# Side-chain replacements in a nanobody against a BON domain-containing protein

The target is a BON domain-containing protein from an Armatimonadota bacterium.

Target sequence: MHKLRDKAITDIVRSRLSEDQDTSGQTIDVTVTEGDLFLVGWCDSTDQKISAVRIAKGAHGVRTVINNIRVRPAPRQSI

Starting nanobody, numbered sequentially along the chain: QVQLVESGGGLVQPGRSLRLSCAASGYTLSGEVVAWYRQAPGKQRELVASILGDDQINYADSVKGRFTISRDNGKNTVYLQMNSLKPEDTAVYYCNVPAGNYWGQGTQVTVSS

Backbone model:
């Protein structure tokens, strides 16, 4: 088990998520364990969730991507 | 100090069931990702199941439909119900909290005729 490799993957994916137009404004966190990458948090659309997963899968050294991102419900309209 | 303690392992025949428990002390599991890993001799640890909060659950393809992960926040405990056990499920099973890199000591599951 390489704690340094997991940290490097975490840092790269967090950086890429912050740079991407689809994911940069979203509350998405990344944790990597044994090369398995856990995406946790919230985004505004399914497309943004898909983009986050694509970015995570593209990182060198990722074994599995676990997508635990939730899509925020539309704001309730009140009078 | 944080401690994760697995229990419920044992020797069983193929087709039988076991329920594993992971009890945490010094750390609240509610709201956290909790994962079950397993490691057979000579193999890498593999992710078996994970649970986040109240409704996001993931399983490895090899255990889908046979294993169920669940959480009891009142007992600060996560479970792995293992049904229809196969010899291929033989491994040490570990509880893990990825965010803190916390691991239990593991519990042996042996499935043999």
């Amino acid at each position: 088990m390489h704690k340094l490799r997991d940290k490097a993957i975490t840092d790269i994916v967090r950086s890429r998520l912050s740079e991407d137009q689809d994911t940069s404004g979203q509350t998405i966190d990344v944790t990597v364990t044994e090369g398995d990458l856990f995406l946790v948090g919230w985004c505004d659309s399914t497309d943004q969730k898909i983009s986050a997963v694509r970015i995570a899968k593209g990182a060198h050294g990722v074994r599995t991507v676990i997508n635990n991102i939730r899509v925020r419900p539309a704001p309730r309209q009140s009078i | 100090q944080v401690q994760l303690v697995e229990s419920g392992g044992g020797l069983v025949q193929p087709g039988r069931s076991l329920r594993l428990s992971c009890a945490a002390s010094g750390y609240t599991l509610s709201g956290e990702v909790v994962a079950w890993y397993r490691q057979a001799p000579g193999k890498q640890r593999e992710l078996v199941a994970s649970i986040l909060g109240d409704d996001q659950i993931n399983y490895a393809d090899s255990v889908k439909g046979r294993f169920t992960i669940s959480r009891d926040n009142g007992k600060n405990t996560v479970y792995l119900q293992m049904n229809s056990l196969k010899p291929e499920d033989t491994a040490v099973y570990y509880c893990n909290v990825p965010a803190g890199n916390y691991w239990g000591q593991g519990t042996q599951v042996t499935v043999s005729s």

All structures and binding effects described here are computed predictions, with no experimental measurement behind them.

## The surface around target Phe38 and Ile66

The first trial gives the nanobody aspartate in place of Asn58 and lysine in place of Pro98, and computed binding drops sharply. Originally, Asn58 in CDR2 rests against target Ile66, and Pro98 in CDR3 against target Thr31 and Phe38. The variant has no reliable placement. Charges may suit this largely nonpolar surface poorly, and the starting sequence remains the working design.

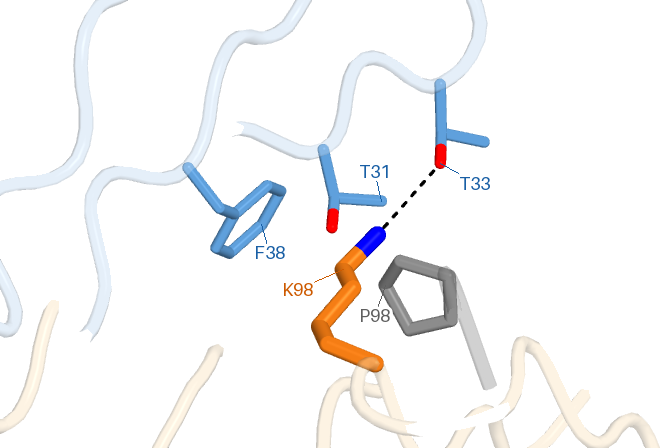
Lysine in place of Pro98 near target Thr31, Thr33 and Phe38, with the old side chain gray, the new one orange and target residues blue. Here and below, any dashes link polar atoms that lie close in one sampled model; the text counts only contacts that most of the models share.

With histidine in place of Ser50, aspartate in place of Asn58 and isoleucine in place of Asn101, the nanobody ranks far worse. Ser50 had grazed target Phe38 and Ile66, and Asn101 target Lys3. Histidine might crowd the serine's space, but no dependable complex emerges to show this.

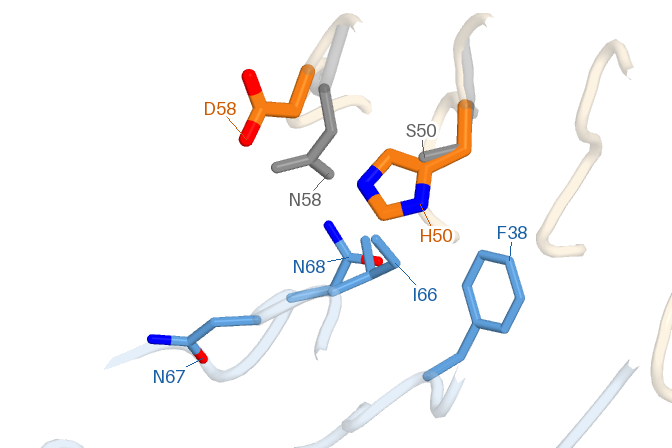
Nanobody Asp58 and His50, overlaid on the earlier pose, near target Phe38, Ile66 and Asn68.

Aspartate in place of Ala35, phenylalanine in place of Asn58 and glutamine in place of Pro98 are together predicted to weaken binding. Ala35 and Pro98 both bordered target Phe38, so polar groups beside that ring are a possible cause, although the new contacts are uncertain.

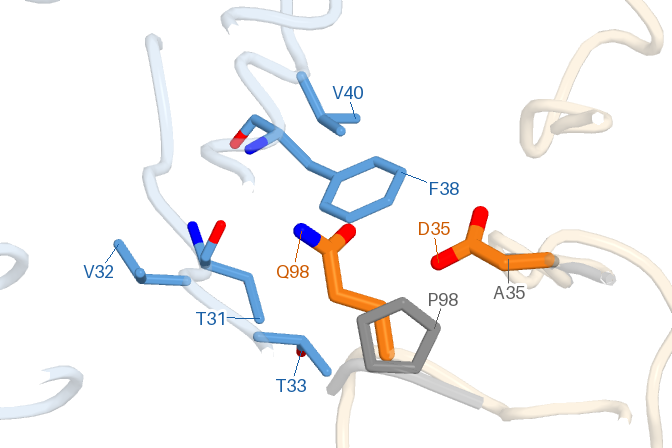
Nanobody Gln98 and Asp35, overlaid on the earlier pose, near target Thr31, Thr33 and Phe38.

Next come proline in place of Ala35, asparagine in place of Asp54 and glutamine in place of Asn96, and the variant underperforms in silico. The original residues only brushed target Phe38, Arg70 and Thr33, respectively. Such light contacts hardly explain why the docking becomes uncertain; proline may disturb the nanobody's own strand.

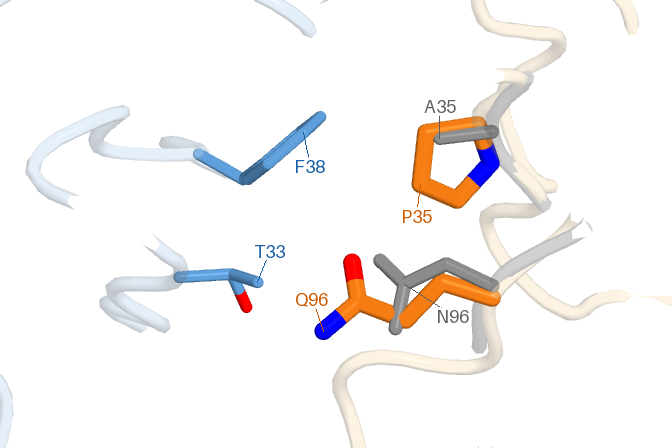
Nanobody Gln96 and Pro35, overlaid on the earlier pose, near target Thr33 and Phe38.

With threonine in place of Ser50 and leucine in place of both Asn58 and Pro98, the modelled interface deteriorates markedly. All three positions faced target Phe38 or Ile66, yet the variant finds no convincing fit. Added hydrophobicity alone appears insufficient for this patch.

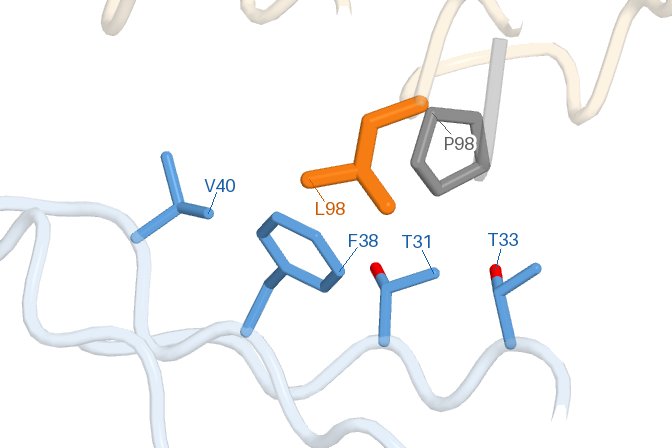
Leucine in place of Pro98 near target Thr31, Phe38 and Val40.

## CDR2, CDR3 and the polar borders of the patch

Methionine in place of Ser50, glutamine in place of Asp54 and aspartate in place of Gln56 leave computed binding about level. Met50 lies more closely against target Phe38 and Ile66 than serine did. However, position 56 loosens from target Asn68 and Arg70, Gln54 has no steady partner, and Pro98 loses its packing against target Thr31. Gains and losses may cancel, and nothing is kept.

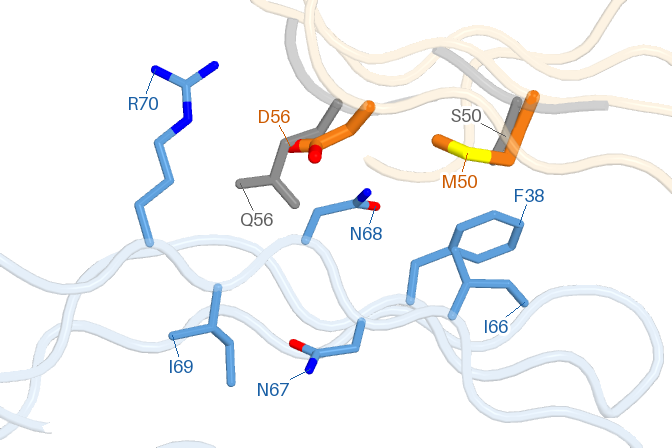
Nanobody Asp56 and Met50 near target Phe38, Ile66, Asn68 and Arg70.

A variant with glutamine in place of Leu52 and histidine in place of Pro98 ranks about the same as the working design. His98 preserves the packing against target Thr31 and Phe38 and hydrogen-bonds to Thr31. Nanobody Ser50 now meets that same ring, and Asn58 bonds to target Asn68. Gln52 only skims target Val40 and Asn68, which leucine had covered, perhaps offsetting these gains. The pair is set aside.

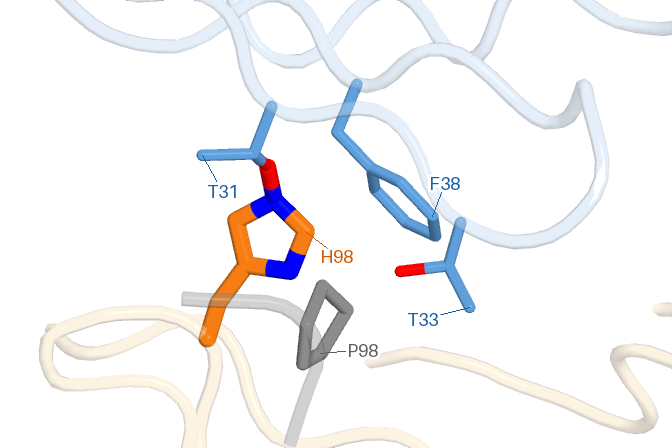
Histidine in place of Pro98 near target Thr31, Thr33 and Phe38.

Phenylalanine in place of Ser50, histidine in place of Gln56 and serine in place of Pro98 are predicted to weaken binding greatly. No trustworthy arrangement results. Beside target Phe38, the new ring may be too bulky, while serine lacks proline's rigidity and nonpolar surface.

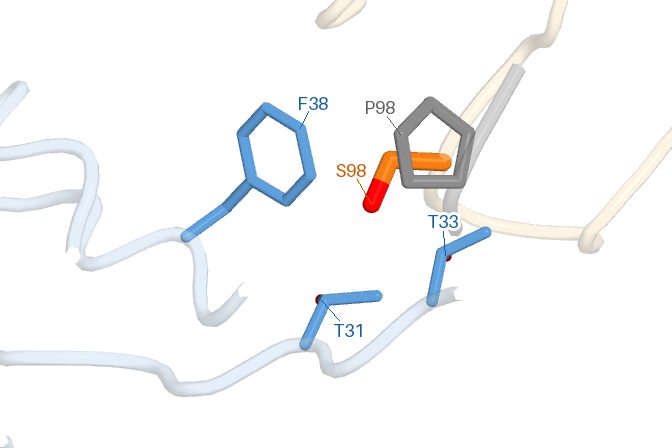
Nanobody Ser98, overlaid on the earlier pose, near target Thr31, Thr33 and Phe38.

With asparagine in place of Asp55, aspartate in place of Asn58 and glycine in place of Asn101, computed binding goes down. Neutral asparagine cannot reproduce the salt bridge from Asp55 to target Arg70, and position 58 again brings a charge toward target Ile66. Either could matter, but the variant's position is unresolved.

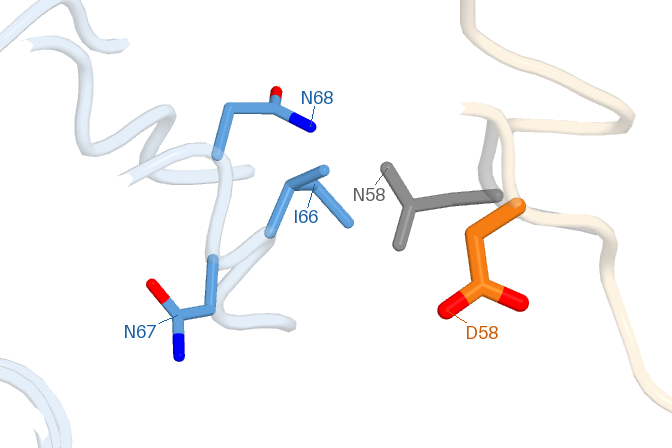
Nanobody Asp58, overlaid on the earlier pose, near target Ile66, Asn67 and Asn68.

The combination of glycine in place of Ser50, phenylalanine in place of Leu52 and tyrosine in place of Pro98 ranks far worse. Two large rings replace side chains that fitted against target Val40 and Phe38. Crowding is plausible, though there is no reliable complex to confirm it.

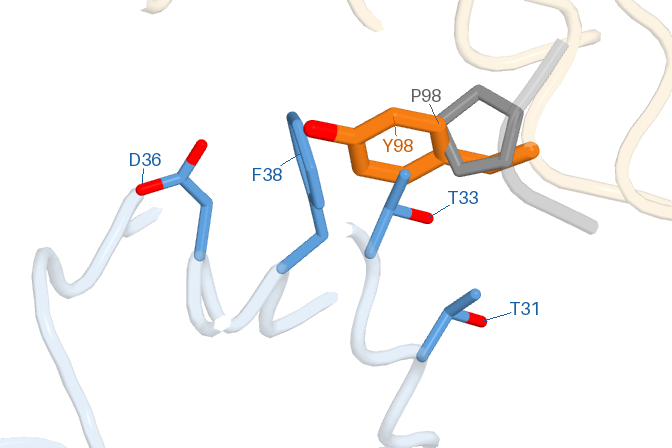
Nanobody Tyr98, overlaid on the earlier pose, near target Thr31, Asp36 and Phe38.

## CDR2 along target Thr64 to Arg70

With tryptophan in place of Gln56 and tyrosine in place of Asn58, the modelled interface improves. Glutamine touched target Asn68 and Arg70, whereas tryptophan spans Asn67 through Arg70. Tyr58 keeps target Ile66 and reaches Thr64, and framework Tyr37 gains contact with target Glu34. Broader coverage probably helps, although neither replacement is tested alone. Both enter the working design.

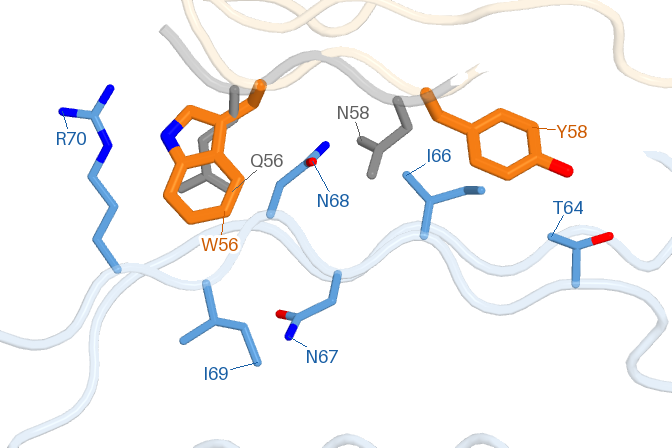
Nanobody Trp56 and Tyr58 near target Thr64, Ile66, Asn68 and Arg70.

Phenylalanine in place of Leu29, tyrosine in place of Leu52 and asparagine in place of Trp56 give a variant that outperforms this working design in silico. The contacts do not explain why: Phe29 has no steady target partner, Tyr52 meets target Val40 and Asn68 as leucine did, and Asn56 surrenders most of tryptophan's packing. All three are carried forward.

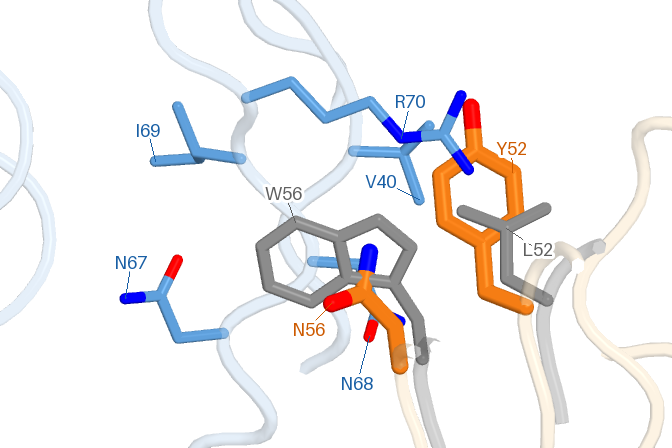
Nanobody Asn56 and Tyr52 near target Val40, Asn68 and Arg70.

Leucine in place of both Val33 and Gly53, with histidine in place of Asn56, leaves predicted binding essentially unchanged. Nanobody Leu33 retains the contact with target Phe38, Leu53 and His56 close in on target Arg70, and Arg45 gains target Glu34. The extra packing brings no evident benefit and is not adopted.

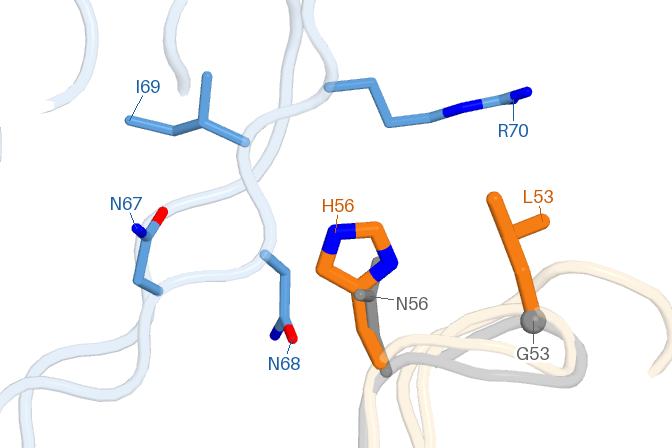
Nanobody His56 and Leu53 near target Asn68 and Arg70.

With leucine in place of Phe29, glutamine in place of Asn56 and threonine in place of Ala99, computed binding holds steady. Gln56 sits more firmly against target Asn68, position 29 still lacks a stable contact, and position 99 still grazes target Thr31. These sites seem tolerant, and the working design stands.

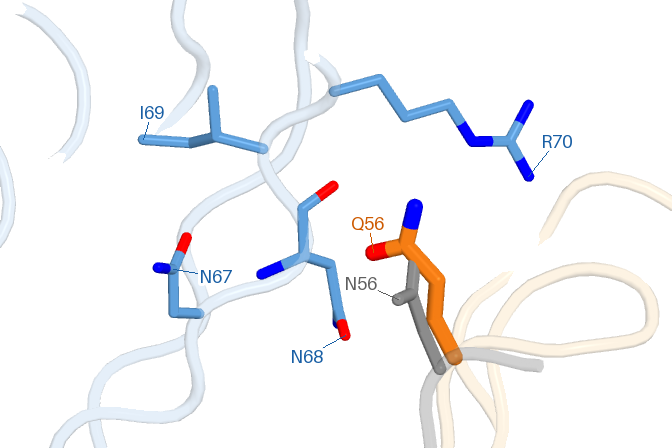
Glutamine in place of Asn56 near target Asn67, Asn68 and Arg70.

## CDR3 and the contacts near target Val40

Histidine in place of Tyr58, phenylalanine in place of Pro98 and threonine in place of Ala99 send computed binding steeply down. His58 holds target Ile66 but loses Thr64, and Thr99 drifts from target Thr31. Phe98 adds target Thr33 to proline's partners, so the cost may lie in the shorter reach at 58 or the loss of proline's backbone constraint.

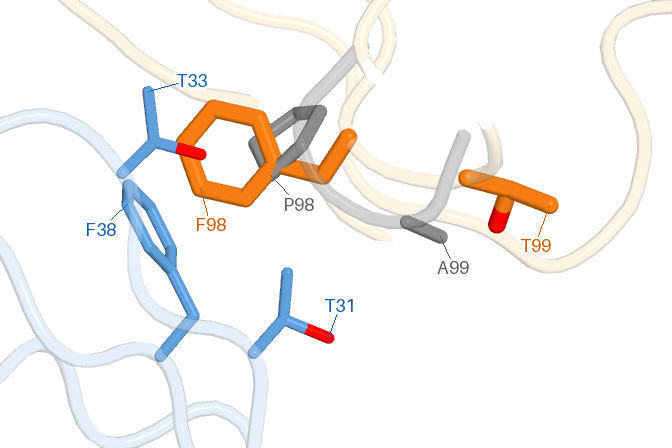
Nanobody Phe98 and Thr99 near target Thr31, Thr33 and Phe38.

Given alanine in place of Ser50, isoleucine in place of Tyr52 and glutamine in place of Asn101, the nanobody underperforms severely in silico. Branched isoleucine may fit target Val40 and Asn68 less well than tyrosine, but without a credible docking the cause remains open.

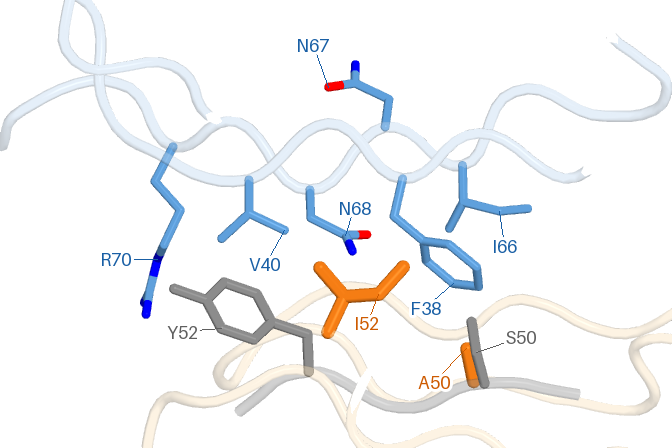
Nanobody Ile52 and Ala50 near target Phe38, Val40, Ile66 and Asn68.

Phenylalanine in place of Tyr52 and threonine in place of Gly53 are predicted to weaken binding. Phe52 extends its packing to target Phe38 and Ile66, Asp54 gains a salt bridge to target Arg70, and both Asp54 and Asn56 hydrogen-bond to target Asn68. Position 53 loses only a faint touch on target Arg70, so the contacts leave the decline unexplained.

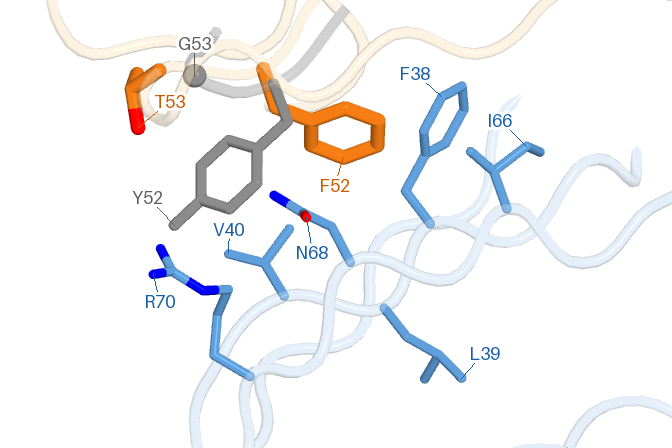
Nanobody Phe52 and Thr53 near target Phe38, Val40, Asn68 and Arg70.

With proline in place of Tyr52 and valine in place of Pro98, the modelled interface deteriorates greatly. Pro52 keeps target Asn68 but loses Val40, which nanobody Val33 picks up. Val98 retains its predecessor's partners. Adding one proline and removing another may reshape both loops.

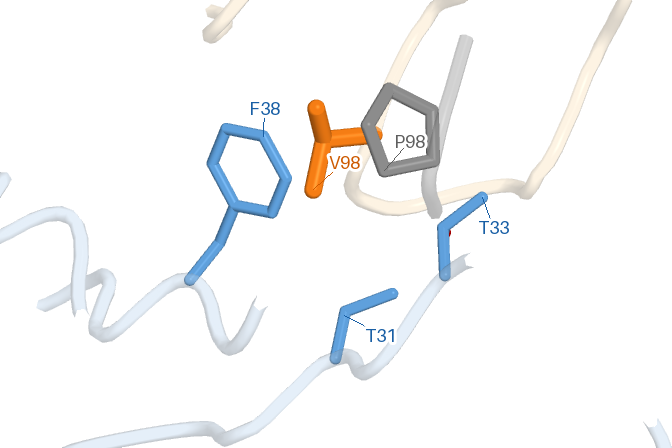
Valine in place of Pro98 near target Thr31, Thr33 and Phe38.

Glutamine in place of Tyr52, glycine in place of Asn96 and aspartate in place of Asn101 are predicted to strengthen binding. Gln52 stays against target Val40 and Asn68 and hydrogen-bonds to Arg70 through both backbone and side chain. Asp101 turns a glancing contact with target Lys3 into a salt bridge. These polar links may outweigh the contacts that Tyr37 and position 96 lose with target Thr33, and Pro98 with target Thr31. Gln52 made no such bonds in its earlier trial, so its value probably depends on its neighbours. All three replacements are kept.

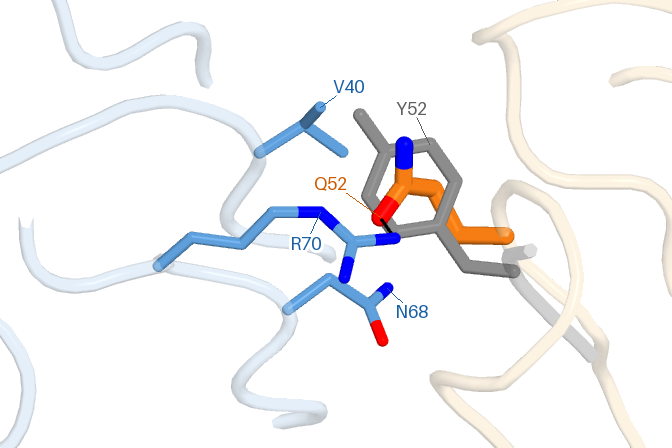
Glutamine in place of Tyr52 near target Val40, Asn68 and Arg70.

## The interface as a whole

This last working design is the best overall and ranks far better than the start, from which it differs by Phe29, Gln52, Asn56, Tyr58, Gly96 and Asp101.

Final nanobody: QVQLVESGGGLVQPGRSLRLSCAASGYTFSGEVVAWYRQAPGKQRELVASIQGDDNIYYADSVKGRFTISRDNGKNTVYLQMNSLKPEDTAVYYCGVPAGDYWGQGTQVTVSS

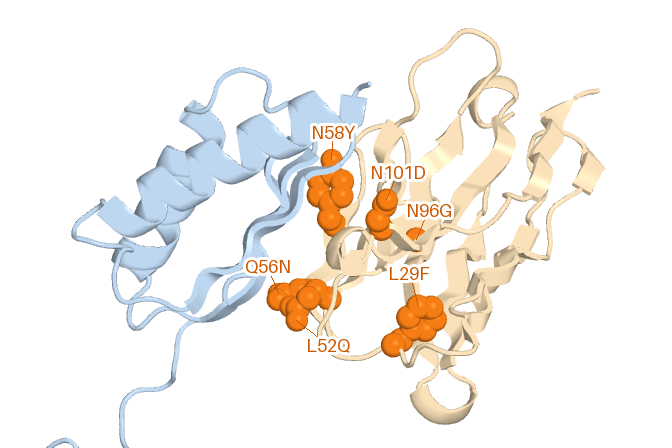
The final complex, with the target pale blue, the nanobody pale orange and side chains that differ from the start as orange spheres.

The predictions favor a binder that covers target Phe38 with moderately sized nonpolar side chains, here Val33, Leu47 and Pro98, and spans target Thr64 and Ile66 with tyrosine at 58. The framework contributes too: Tyr37 hydrogen-bonds to target Thr33 and Asp36, the backbone of Arg45 bonds to target Arg63, and Trp103 rests on target Thr33.

Around this core, the favored partners are polar. Aspartates at 55 and 101 pair with target Arg70 and Lys3, and glutamine at 52 combines packing against target Val40 with hydrogen bonds to Arg70. Asn56 bonds to the backbone of target Asn68, although its position accepts several side chains.

The predictions discourage aspartate at 58, aspartate or proline at 35, and most replacements of Ser50 or Pro98, where only variants carrying methionine and histidine, respectively, hold level. Because replacements always come in groups, these warnings are inferences. Well-matched shape and charge appear to serve this target better than simply adding contacts.